# A nanobody interface with an SCO family protein

The starting design was a 117-residue nanobody (VHH) modelled against an SCO family protein from Alphaproteobacteria. All structures and binding effects described here came from computation rather than measurement.

Target sequence: MIFGIRHLRAPFTARIAMLICTGFLIAALPGCDEDDSWNETDIAGTLPPLDFTMTRAEDGRTVTASDYRGRIVLLYFGYTFCPDVCPTTLSSVTAALDRLGGKASKAQVLFVTVDPARDDSAVLKRYADAFGARVDALRGTPAQLSALAKRYRVAYSVRPETEDRPYEVSHGSAVYVFDRSGEIRLLASSLATGEADVDGLAADLSRLIEGRFQSGWVGRLLTMIGMPA

Starting nanobody: QVQLQESGGGLVQPGGSLRLSCAASGSISRISFMGWYRQAPGKQREPVAISLGPGITRYAEPVKGRFTISRDNAQNKVYLQMNSLKPEDTAVYYCWLFILGGVGASWGQGTQVTVSS

Structure prediction before any mutation:
């Protein structure tokens, strides 16, 4: 029926509708939009669908995005010599997955090494296994890594050791969250800090798993017809 | 809260050996990463050796073949055997621990290693 259709008016019209919902139903009216905000940063529609070709460290197989379709994917770039940011980020993500209980089977963490020259498959498998069954480590050729990082605008650098400087690796610390159809949804950028919101991430993941969100194309349609997204 | 205490640093001649020890206080999960980082004067802290679990170790290229990391999970200790020491190994050596499921790394206060004649 009419209220079975999720009403897609944007937040400012939803706020007006909330006041009206308490005031009553002029003729005819809406249910309030239950859930129009995310705990992590909403970046839906800003980056292309998940796509890559990489080698999975666990079994040496070539994997692509299609091998993970149907699951929420949390994509993270790092390396195993990282002393704090990488293992803290992965710990925060897996703590959020633990909060999902049985629903965690519908989520997958992809840990992509930016340092494949030093991170061999045996090391990567051991590293990922320490964080749990939902973490797959991926490795690639320089071209495969570059293509994946460029697709999602991830900056990284690896600077070989010199007499004056140790071997250096830099990378972004954000986690990219894709929905079960492979569309970009969220950016989680404070998971290795004292401000990590593990409960908020878990709630967002649960919402994505259950499909309780507005698709990106619907938001674009609303914008095109003059309604807020 | 885990505290780390390093010992075994000191002054040694080139070609000599030292054994660093690190004791962790508090309860430590059997699932933890432990290791050693170092910082020479005017340089950034860099990895030396890490243990990702039984039989899985990583070494920085400058120390391969000369340094050996080992751990005693029953006593919550990690060791670094340093052989064939060179002047460029002079640094403050920091014990490092990451408890899986925790937040943030734990660091010792450092122990000075000086390789000089």
């Amino acid at each position: 029926m009419i209220f079975g259709i999720r009403h897609l008016r944007a937040p400012f019209t939803a706020r007006i509708a909330m006041l009206i919902c308490t005031g009553f139903l002029i003729a005819a009216l809406p249910g309030c939009d239950e859930d129009d905000s995310w705990n992590e940063t909403d970046i839906a529609g800003t980056l292309p669908p998940l796509d890559f070709t990489m080698t999975r460290a666990e079994d040496g197989r070539t994997v692509t995005a299609s091998d993970y379709r149907g699951r929420i994917v949390l994509l993270y770039f790092g390396y195993t010599f990282c002393p704090d940011v990488c293992p803290t980020t992965l710990s925060s993500v897996t703590a959020a997955l633990d909060r999902l209980g049985g629903k965690a089977s519908k989520a997958q963490v992809l840990f992509v090494t930016v340092d494949p020259a030093r991170d061999d498959s045996a090391v990567l498998k051991r590293y990922a296994d320490a964080f749990g069954a939902r973490v797959d480590a991926l490795r690639g050729t320089p071209a495969q890594l570059s293509a994946l990082a460029k697709r999602y605008r991830v900056a990284y650098s690896v600077r070989p050791e010199t007499e004056d400087r140790p071997y250096e690796v830099s990378h972004g610390s954000a986690v990219y969250v894709f929905d079960r159809s492979g569309e970009i949804r969220l950016l989680a950028s404070s998971l290795a800090t004292g401000e990590a919101d593990v409960d908020g991430l878990a709630a967002d993941l649960s919402r994505l798993i259950e499909g309780r969100f507005q698709s990106g194309w619907v938001g674009r349609l609303l914008t095109m017809i003059g309604m807020p997204a | 809260q885990v505290q780390l205490q390093e010992s075994g640093g000191g002054l040694v001649q080139p070609g000599g050996s030292l054994r660093l020890s690190c004791a962790a206080s508090g309860s430590i999960s059997r699932i933890s990463f432990m290791g050693w980082y170092r910082q020479a004067p005017g340089k950034q802290r860099e990895p030396v050796a890490i243990s990702l679990g039984p039989g899985i170790t990583r070494y920085a290229e400058p120390v391969k073949g000369r340094f050996t990391i080992s751990r005693d999970n029953a006593q919550n200790k990690v060791y670094l055997q340093m052989n064939s020491l060179k002047p460029e190994d002079t640094a403050v050596y920091y014990c490092w621990l990451f408890i899986l499921g925790g937040v943030g790394a734990s660091w010792g206060q450092g122990t000075q290693v000086t390789v000089s004649s």

Numbering is sequential along each chain, without an antibody scheme. The target loop from Thr80 to Asp84 lay at the centre of the interface. Binder Pro47 and Ile50 rested against target Phe81, while binder Tyr37, Trp96 and Trp107 surrounded target Pro83, with Tyr37 and Trp96 also hydrogen-bonding to the loop's backbone.

Binder Phe33, Leu52, Ile56 and Leu100 lined a target helix bearing Arg126, Tyr127, Ala130 and Phe131, and binder Phe98 covered target Pro87 and Thr88. Binder Arg58 lay against target Phe81 and Val123, formed a salt bridge with Asp119, and hydrogen-bonded to Thr80 and the backbone of Arg118, whose positive charge sat close to its own.

## The CDRs along the target helices

In trial 1, Gly53Thr+Arg58Lys pushed predicted binding below that of the starting design. Binder Gly53 had only grazed target Arg126, whereas Arg58 had been extensively engaged. Lysine keeps the charge but lacks arginine's flat hydrogen-bonding group, which may have mattered. However, the variant could not be placed reliably on the target, and neither mutation was tested alone.

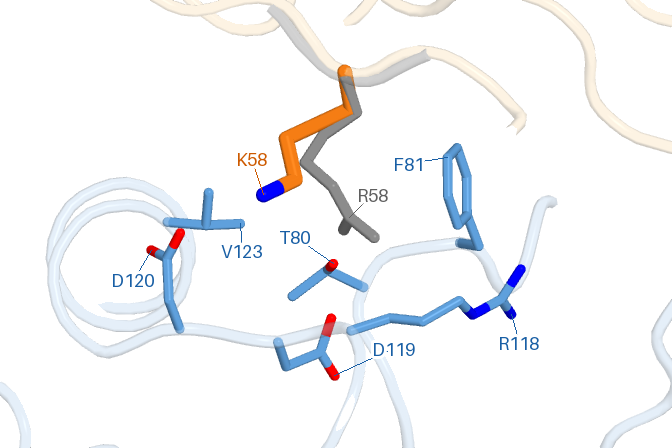
Arg58Lys laid onto the earlier pose near target Thr80, Phe81, Arg118 and Asp119, with the old side chain gray, the new one orange and target residues blue. Here and below, any dashes link polar atoms that lie close in one sampled model; the text goes by what most predictions agree on, which may be fewer bonds.

In trial 2, Phe33Leu+Gly104Thr was predicted to be highly detrimental to binding relative to the running best, still the starting design. Binder Phe33 had nestled against target Tyr127, Ala130 and Phe131, while binder Gly104 had brushed target Asp84 and Thr88. Lost aromatic packing or a less flexible CDR3 could have been responsible, although no dependable pose emerged to support either explanation.

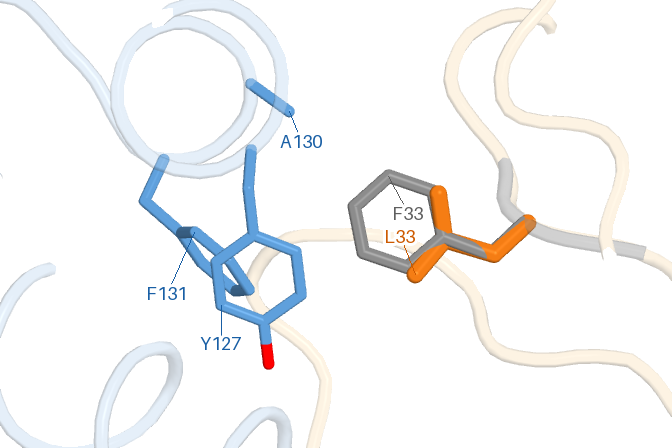
Phe33Leu laid onto the earlier pose, beside target Tyr127, Ala130 and Phe131.

With Ile56Glu+Thr57Ala in place in trial 3, modelled binding was much stronger than for the running best. Binder Glu56 lay against target Arg126, as isoleucine had, and added a salt bridge to it. Binder position 57 made no persistent contact before or after. The charge pair was a plausible contributor, but its effect was not isolated. Both mutations were carried forward.

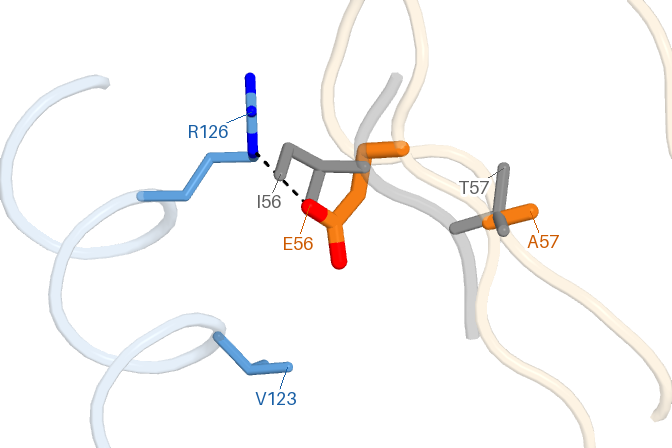
Ile56Glu+Thr57Ala with target Val123 and Arg126.

Carrying Leu52Ile+Phe98Pro in trial 4, the binder was severely impaired in predicted binding compared with the running best. Binder position 52 exchanged packing against target Tyr127 for a backbone hydrogen bond to Arg126, and position 98 left target Pro87 and Thr88 for Ala130. The nanobody shifted, its Phe33 leaving target Ala130 and Phe131 and its Tyr37 losing the hydrogen bond to target Phe81, which suggested disruption well beyond the mutated sites.

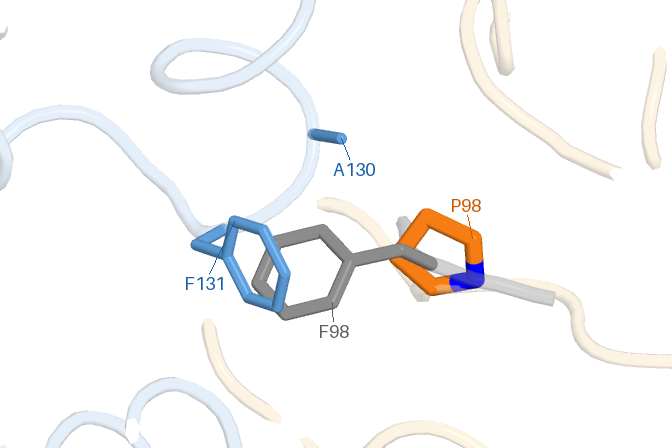
Phe98Pro near target Ala130 and Phe131, with the old binder laid onto the new pose.

Trial 5 set Phe33Trp+Ile50Tyr against the running best, and the variant was computed to bind far more weakly. Binder Trp33 still met target Tyr127, Ala130 and Phe131, while binder Tyr50 kept target Phe81 and added a hydrogen bond to the Thr80 backbone. These contacts did not explain the loss, though the larger side chains may have fitted poorly.

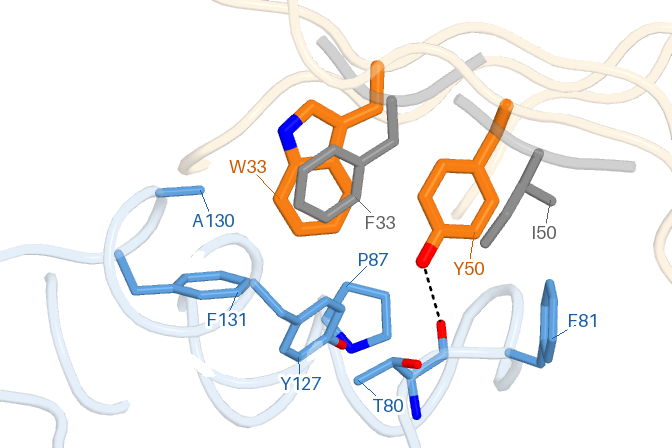
Phe33Trp+Ile50Tyr with target Thr80, Phe81, Tyr127, Ala130 and Phe131.

Against the running best, Leu100Val in trial 6 won on predicted binding. Valine preserved leucine's contacts with target Ala130 and Phe131, and binder Val103 gained packing against target Thr193 and Gly194. The shorter side chain may have let CDR3 settle more closely onto the target. The mutation joined Ile56Glu+Thr57Ala in the running best.

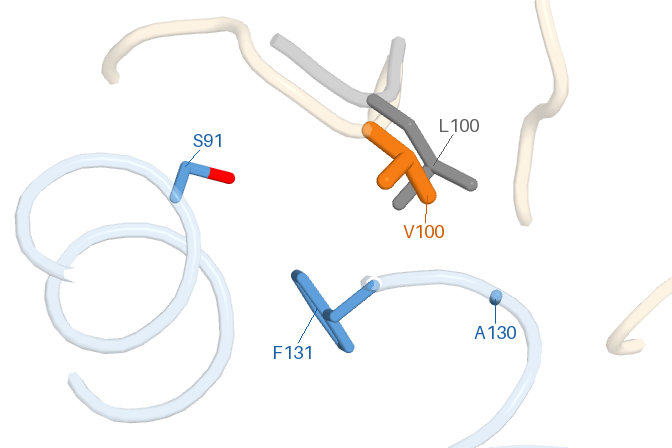
Leu100Val with target Ser91, Ala130 and Phe131.

In trial 7, Leu52Gln+Glu56Gln moved computed binding downward from the new running best. Binder Leu52 had rested against target Arg126 and Tyr127, but glutamine only skimmed Val123 and Tyr127. Binder Glu56 now touched target Arg126 without a modelled salt bridge, and Gln56 kept that contact while adding a hydrogen bond. Lost nonpolar packing at position 52 may have outweighed this gain.

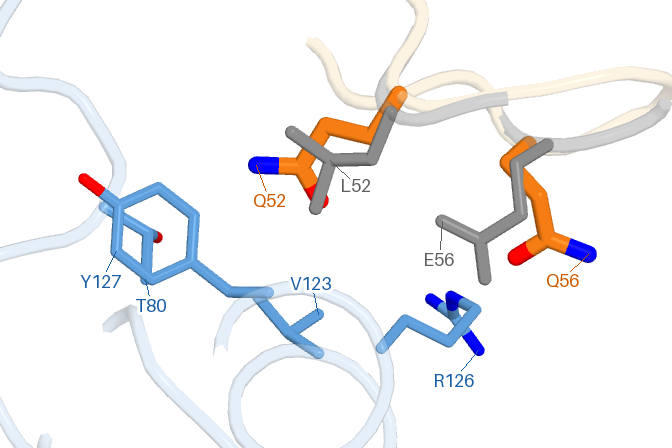
Leu52Gln+Glu56Gln with target Val123, Arg126 and Tyr127.

In trial 8, Phe98Pro alone was expected to be very harmful to binding relative to the running best. Binder position 98 again left target Pro87 and Thr88 for Ala130, and the pose moved. Binder Phe33, Tyr37 and Glu46 lost interactions with target Phe131, Phe81 and Pro166, respectively. Proline was thus sufficient for a large predicted loss, probably because it both removed the aromatic ring and constrained the backbone.

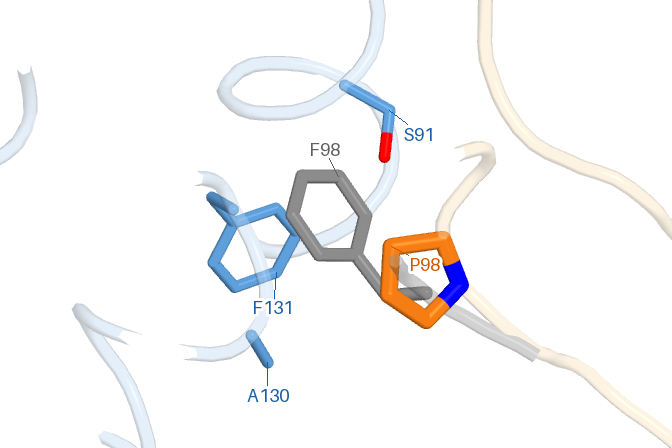
Phe98Pro near target Ser91, Ala130 and Phe131, with the old binder laid onto the new pose.

## Around the target's Thr80 to Asp84 loop

With Ile50Asp in place in trial 9, predicted binding was much weaker than for the running best. Aspartate still touched target Phe81, but binder Tyr37 lost its hydrogen bond to that residue and binder Pro47 lost its packing there. Binder Arg58 traded a bond to the target's Arg118 backbone for one to the Thr80 backbone. A short, charged side chain beside the aromatic ring appeared to unsettle its neighbours.

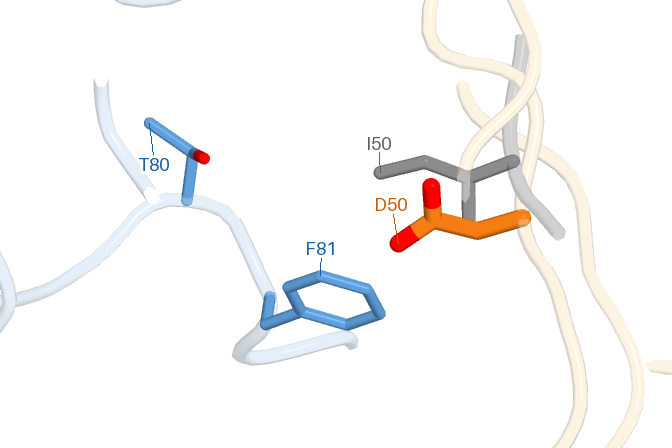
Ile50Asp with target Thr80 and Phe81.

Carrying Val103Asp+Gly104Met in trial 10, the binder was impaired in modelled binding relative to the running best. Binder position 103 gave up packing against target Thr193 and Gly194 and took over the backbone hydrogen bond to target Thr88 from position 104, where methionine made only glancing contacts. This stretch of CDR3 may suit a nonpolar residue followed by a flexible glycine.

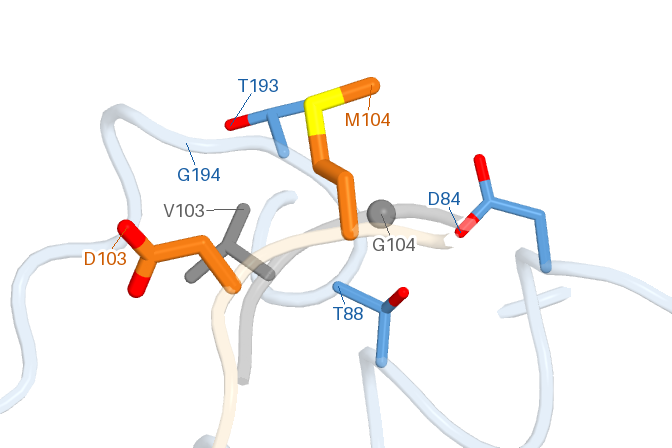
Val103Asp+Gly104Met with target Asp84, Thr88, Thr193 and Gly194.

Trial 11 compared Leu52Glu+Arg58Ile with the running best, and the variant was predicted to bind far less tightly. Binder Glu52 kept contact with target Tyr127 but not Arg126. Binder Ile58 retained packing against target Phe81 and Val123, but its hydrocarbon side chain could not replace the bonds to Thr80, Arg118 and Asp119. Loss of this polar network probably contributed, as might the new charge at position 52.

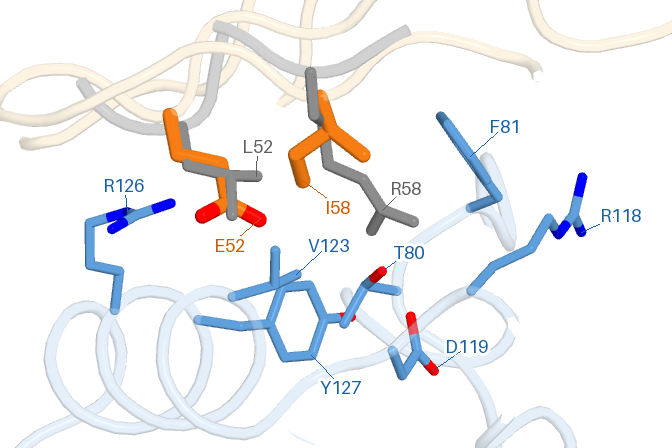
Leu52Glu+Arg58Ile with target Thr80, Phe81, Arg118, Asp119 and Tyr127.

Against the running best, Ile50Glu+Glu56Leu in trial 12 roughly tied on predicted binding and was not retained. Binder Glu50 stayed against target Phe81, and binder Leu56 reached target Val123 as well as Arg126. Binder Pro54 gained a backbone hydrogen bond to target Arg126, while binder Leu52 lost target Tyr127. Glutamate's extra length may have placed its charge more comfortably than aspartate's, or Leu56 may have offset a penalty.

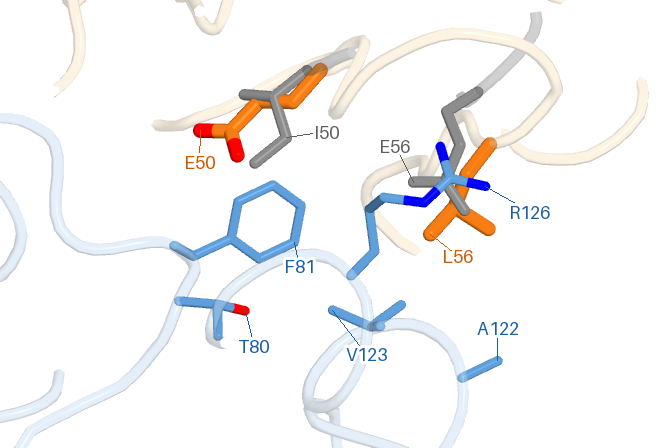
Ile50Glu+Glu56Leu with target Phe81, Val123 and Arg126.

In trial 13, Glu56Ile+Arg58Asn pushed predicted binding above the running best. The binder's restored Ile56 remained against target Arg126. Binder Asn58 kept arginine's interactions with target Thr80, Phe81, Val123 and the Arg118 backbone, and replaced the Asp119 salt bridge with a hydrogen bond. Binder Ile50 and Leu52 gained contact with target Thr80 and Val123, respectively. A compact, neutral amide may have allowed a closer fit while preserving the polar network, although neither mutation was isolated. Both were carried forward alongside Thr57Ala and Leu100Val.

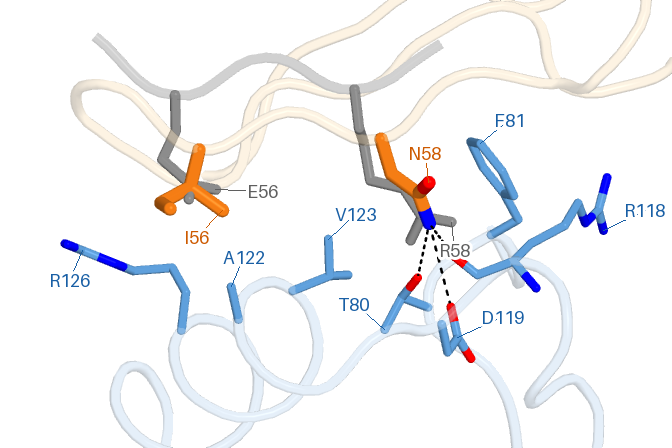
Glu56Ile+Arg58Asn with target Thr80, Phe81, Arg118, Asp119 and Arg126.

## Nonpolar contacts across the CDRs

In trial 14, Ile50Phe+Val100Ile was predicted to be detrimental to binding relative to the updated running best. Binder position 50 still met target Thr80 and Phe81, and position 100 still met target Ala130 and Phe131, but binder Ile31 lost contact with Ala130. Both mutations added bulk, so crowding was possible, though the largely unchanged contacts explained little.

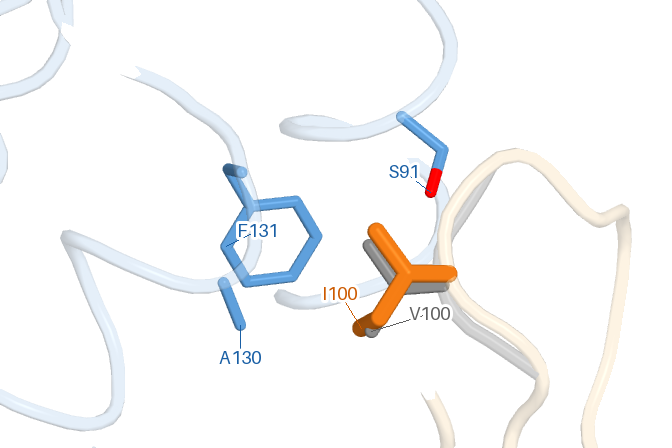
Val100Ile with target Ser91, Ala130 and Phe131.

With Phe98Ser+Val103Asn in place in trial 15, computed binding was weaker than for the running best. Where binder Phe98 had covered target Pro87 and Thr88, serine scarcely reached Pro83 and Pro87. Binder Asn103 maintained none of valine's contacts with target Thr88, Thr193 and Gly194, and binder Leu52 lost target Tyr127. Reduced nonpolar packing was the likely cause.

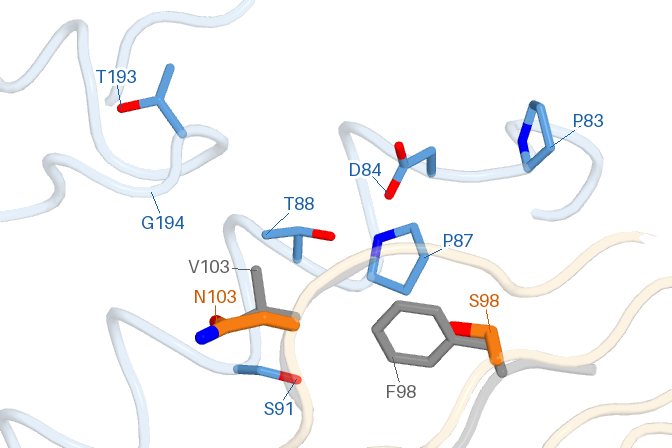
Phe98Ser+Val103Asn with target Pro83, Pro87, Thr88, Thr193 and Gly194.

Carrying Ile31Leu in trial 16, the binder was essentially unchanged from the running best in predicted binding. Both isomers rested against target Ala130, suggesting that this contact was insensitive to where the side chain branched. The mutation was not kept.

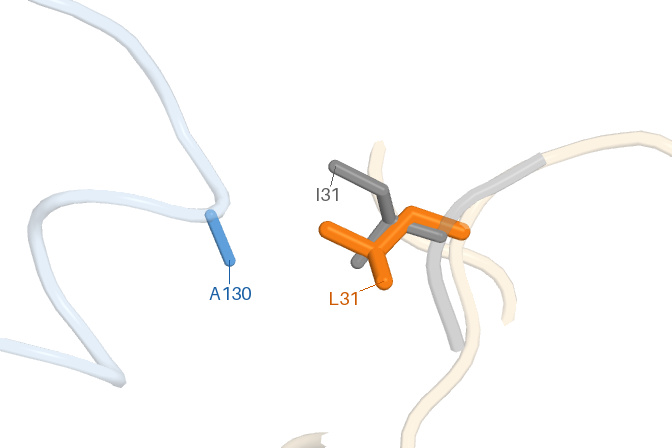
Ile31Leu with target Ala130.

Trial 17 set Leu52Val+Val103Ile against the running best, and the two designs were expected to bind about equally. Binder Val52 exchanged leucine's contacts with target Val123 and Tyr127 for packing and a backbone hydrogen bond at Arg126. Binder Ile103 kept target Thr88 and Gly194 but lost Thr193. The gains and losses may have balanced, and the running best stood.

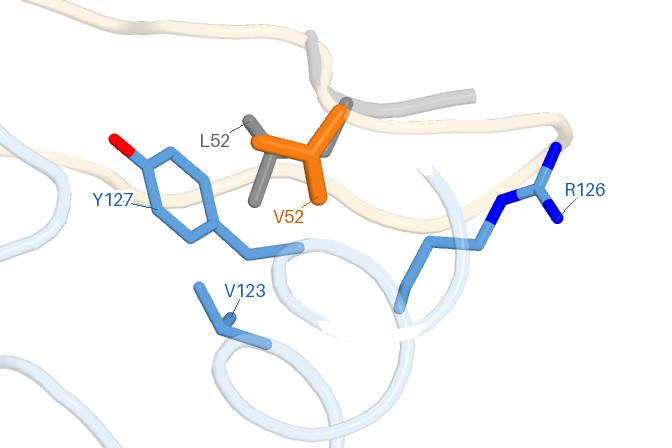
Leu52Val with target Val123, Arg126 and Tyr127.

## The interface as a whole

The best design overall came from trial 13 and differed from the start by Thr57Ala+Arg58Asn+Leu100Val. It was predicted to bind far better than the starting nanobody, with a confidently modelled interface.

Final nanobody: QVQLQESGGGLVQPGGSLRLSCAASGSISRISFMGWYRQAPGKQREPVAISLGPGIANYAEPVKGRFTISRDNAQNKVYLQMNSLKPEDTAVYYCWLFIVGGVGASWGQGTQVTVSS

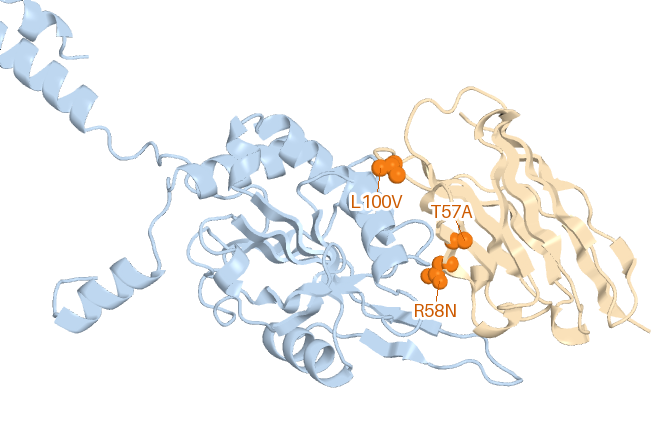
The final complex, with the target pale blue, the binder pale orange and the side chains that differ from the start as orange spheres.

The predictions favored a binder that enclosed target Phe81 and Pro83 while covering the neighbouring helices. Binder Tyr37, Pro47, Trp96 and Trp107 held the central loop, although they were never varied. Phenylalanine was favored at binder position 33, against target Tyr127, Ala130 and Phe131, and at position 98, over target Pro87 and Thr88. Binder position 58 appeared to need a side chain that could bond to target Thr80, Asp119 and the Arg118 backbone, and asparagine did so without a positive charge.

Elsewhere in the binder, the predictions favored modest aliphatic side chains: isoleucine at 50, leucine or valine at 52, valine at 100, and valine or isoleucine at 103, among glycines whose backbones bonded to target Thr88 and Ser91. Position 56 accommodated either glutamate or an aliphatic residue against target Arg126, and position 31 accepted isoleucine or leucine.

The clearest substitutions to avoid were proline at binder position 98 and aspartate at 50, each of which alone caused a large predicted loss. Paired mutations argued less directly against aromatic rings at 50, leucine or tryptophan at 33, lysine or isoleucine at 58, polar residues at 52 or 103, and replacement of Gly104.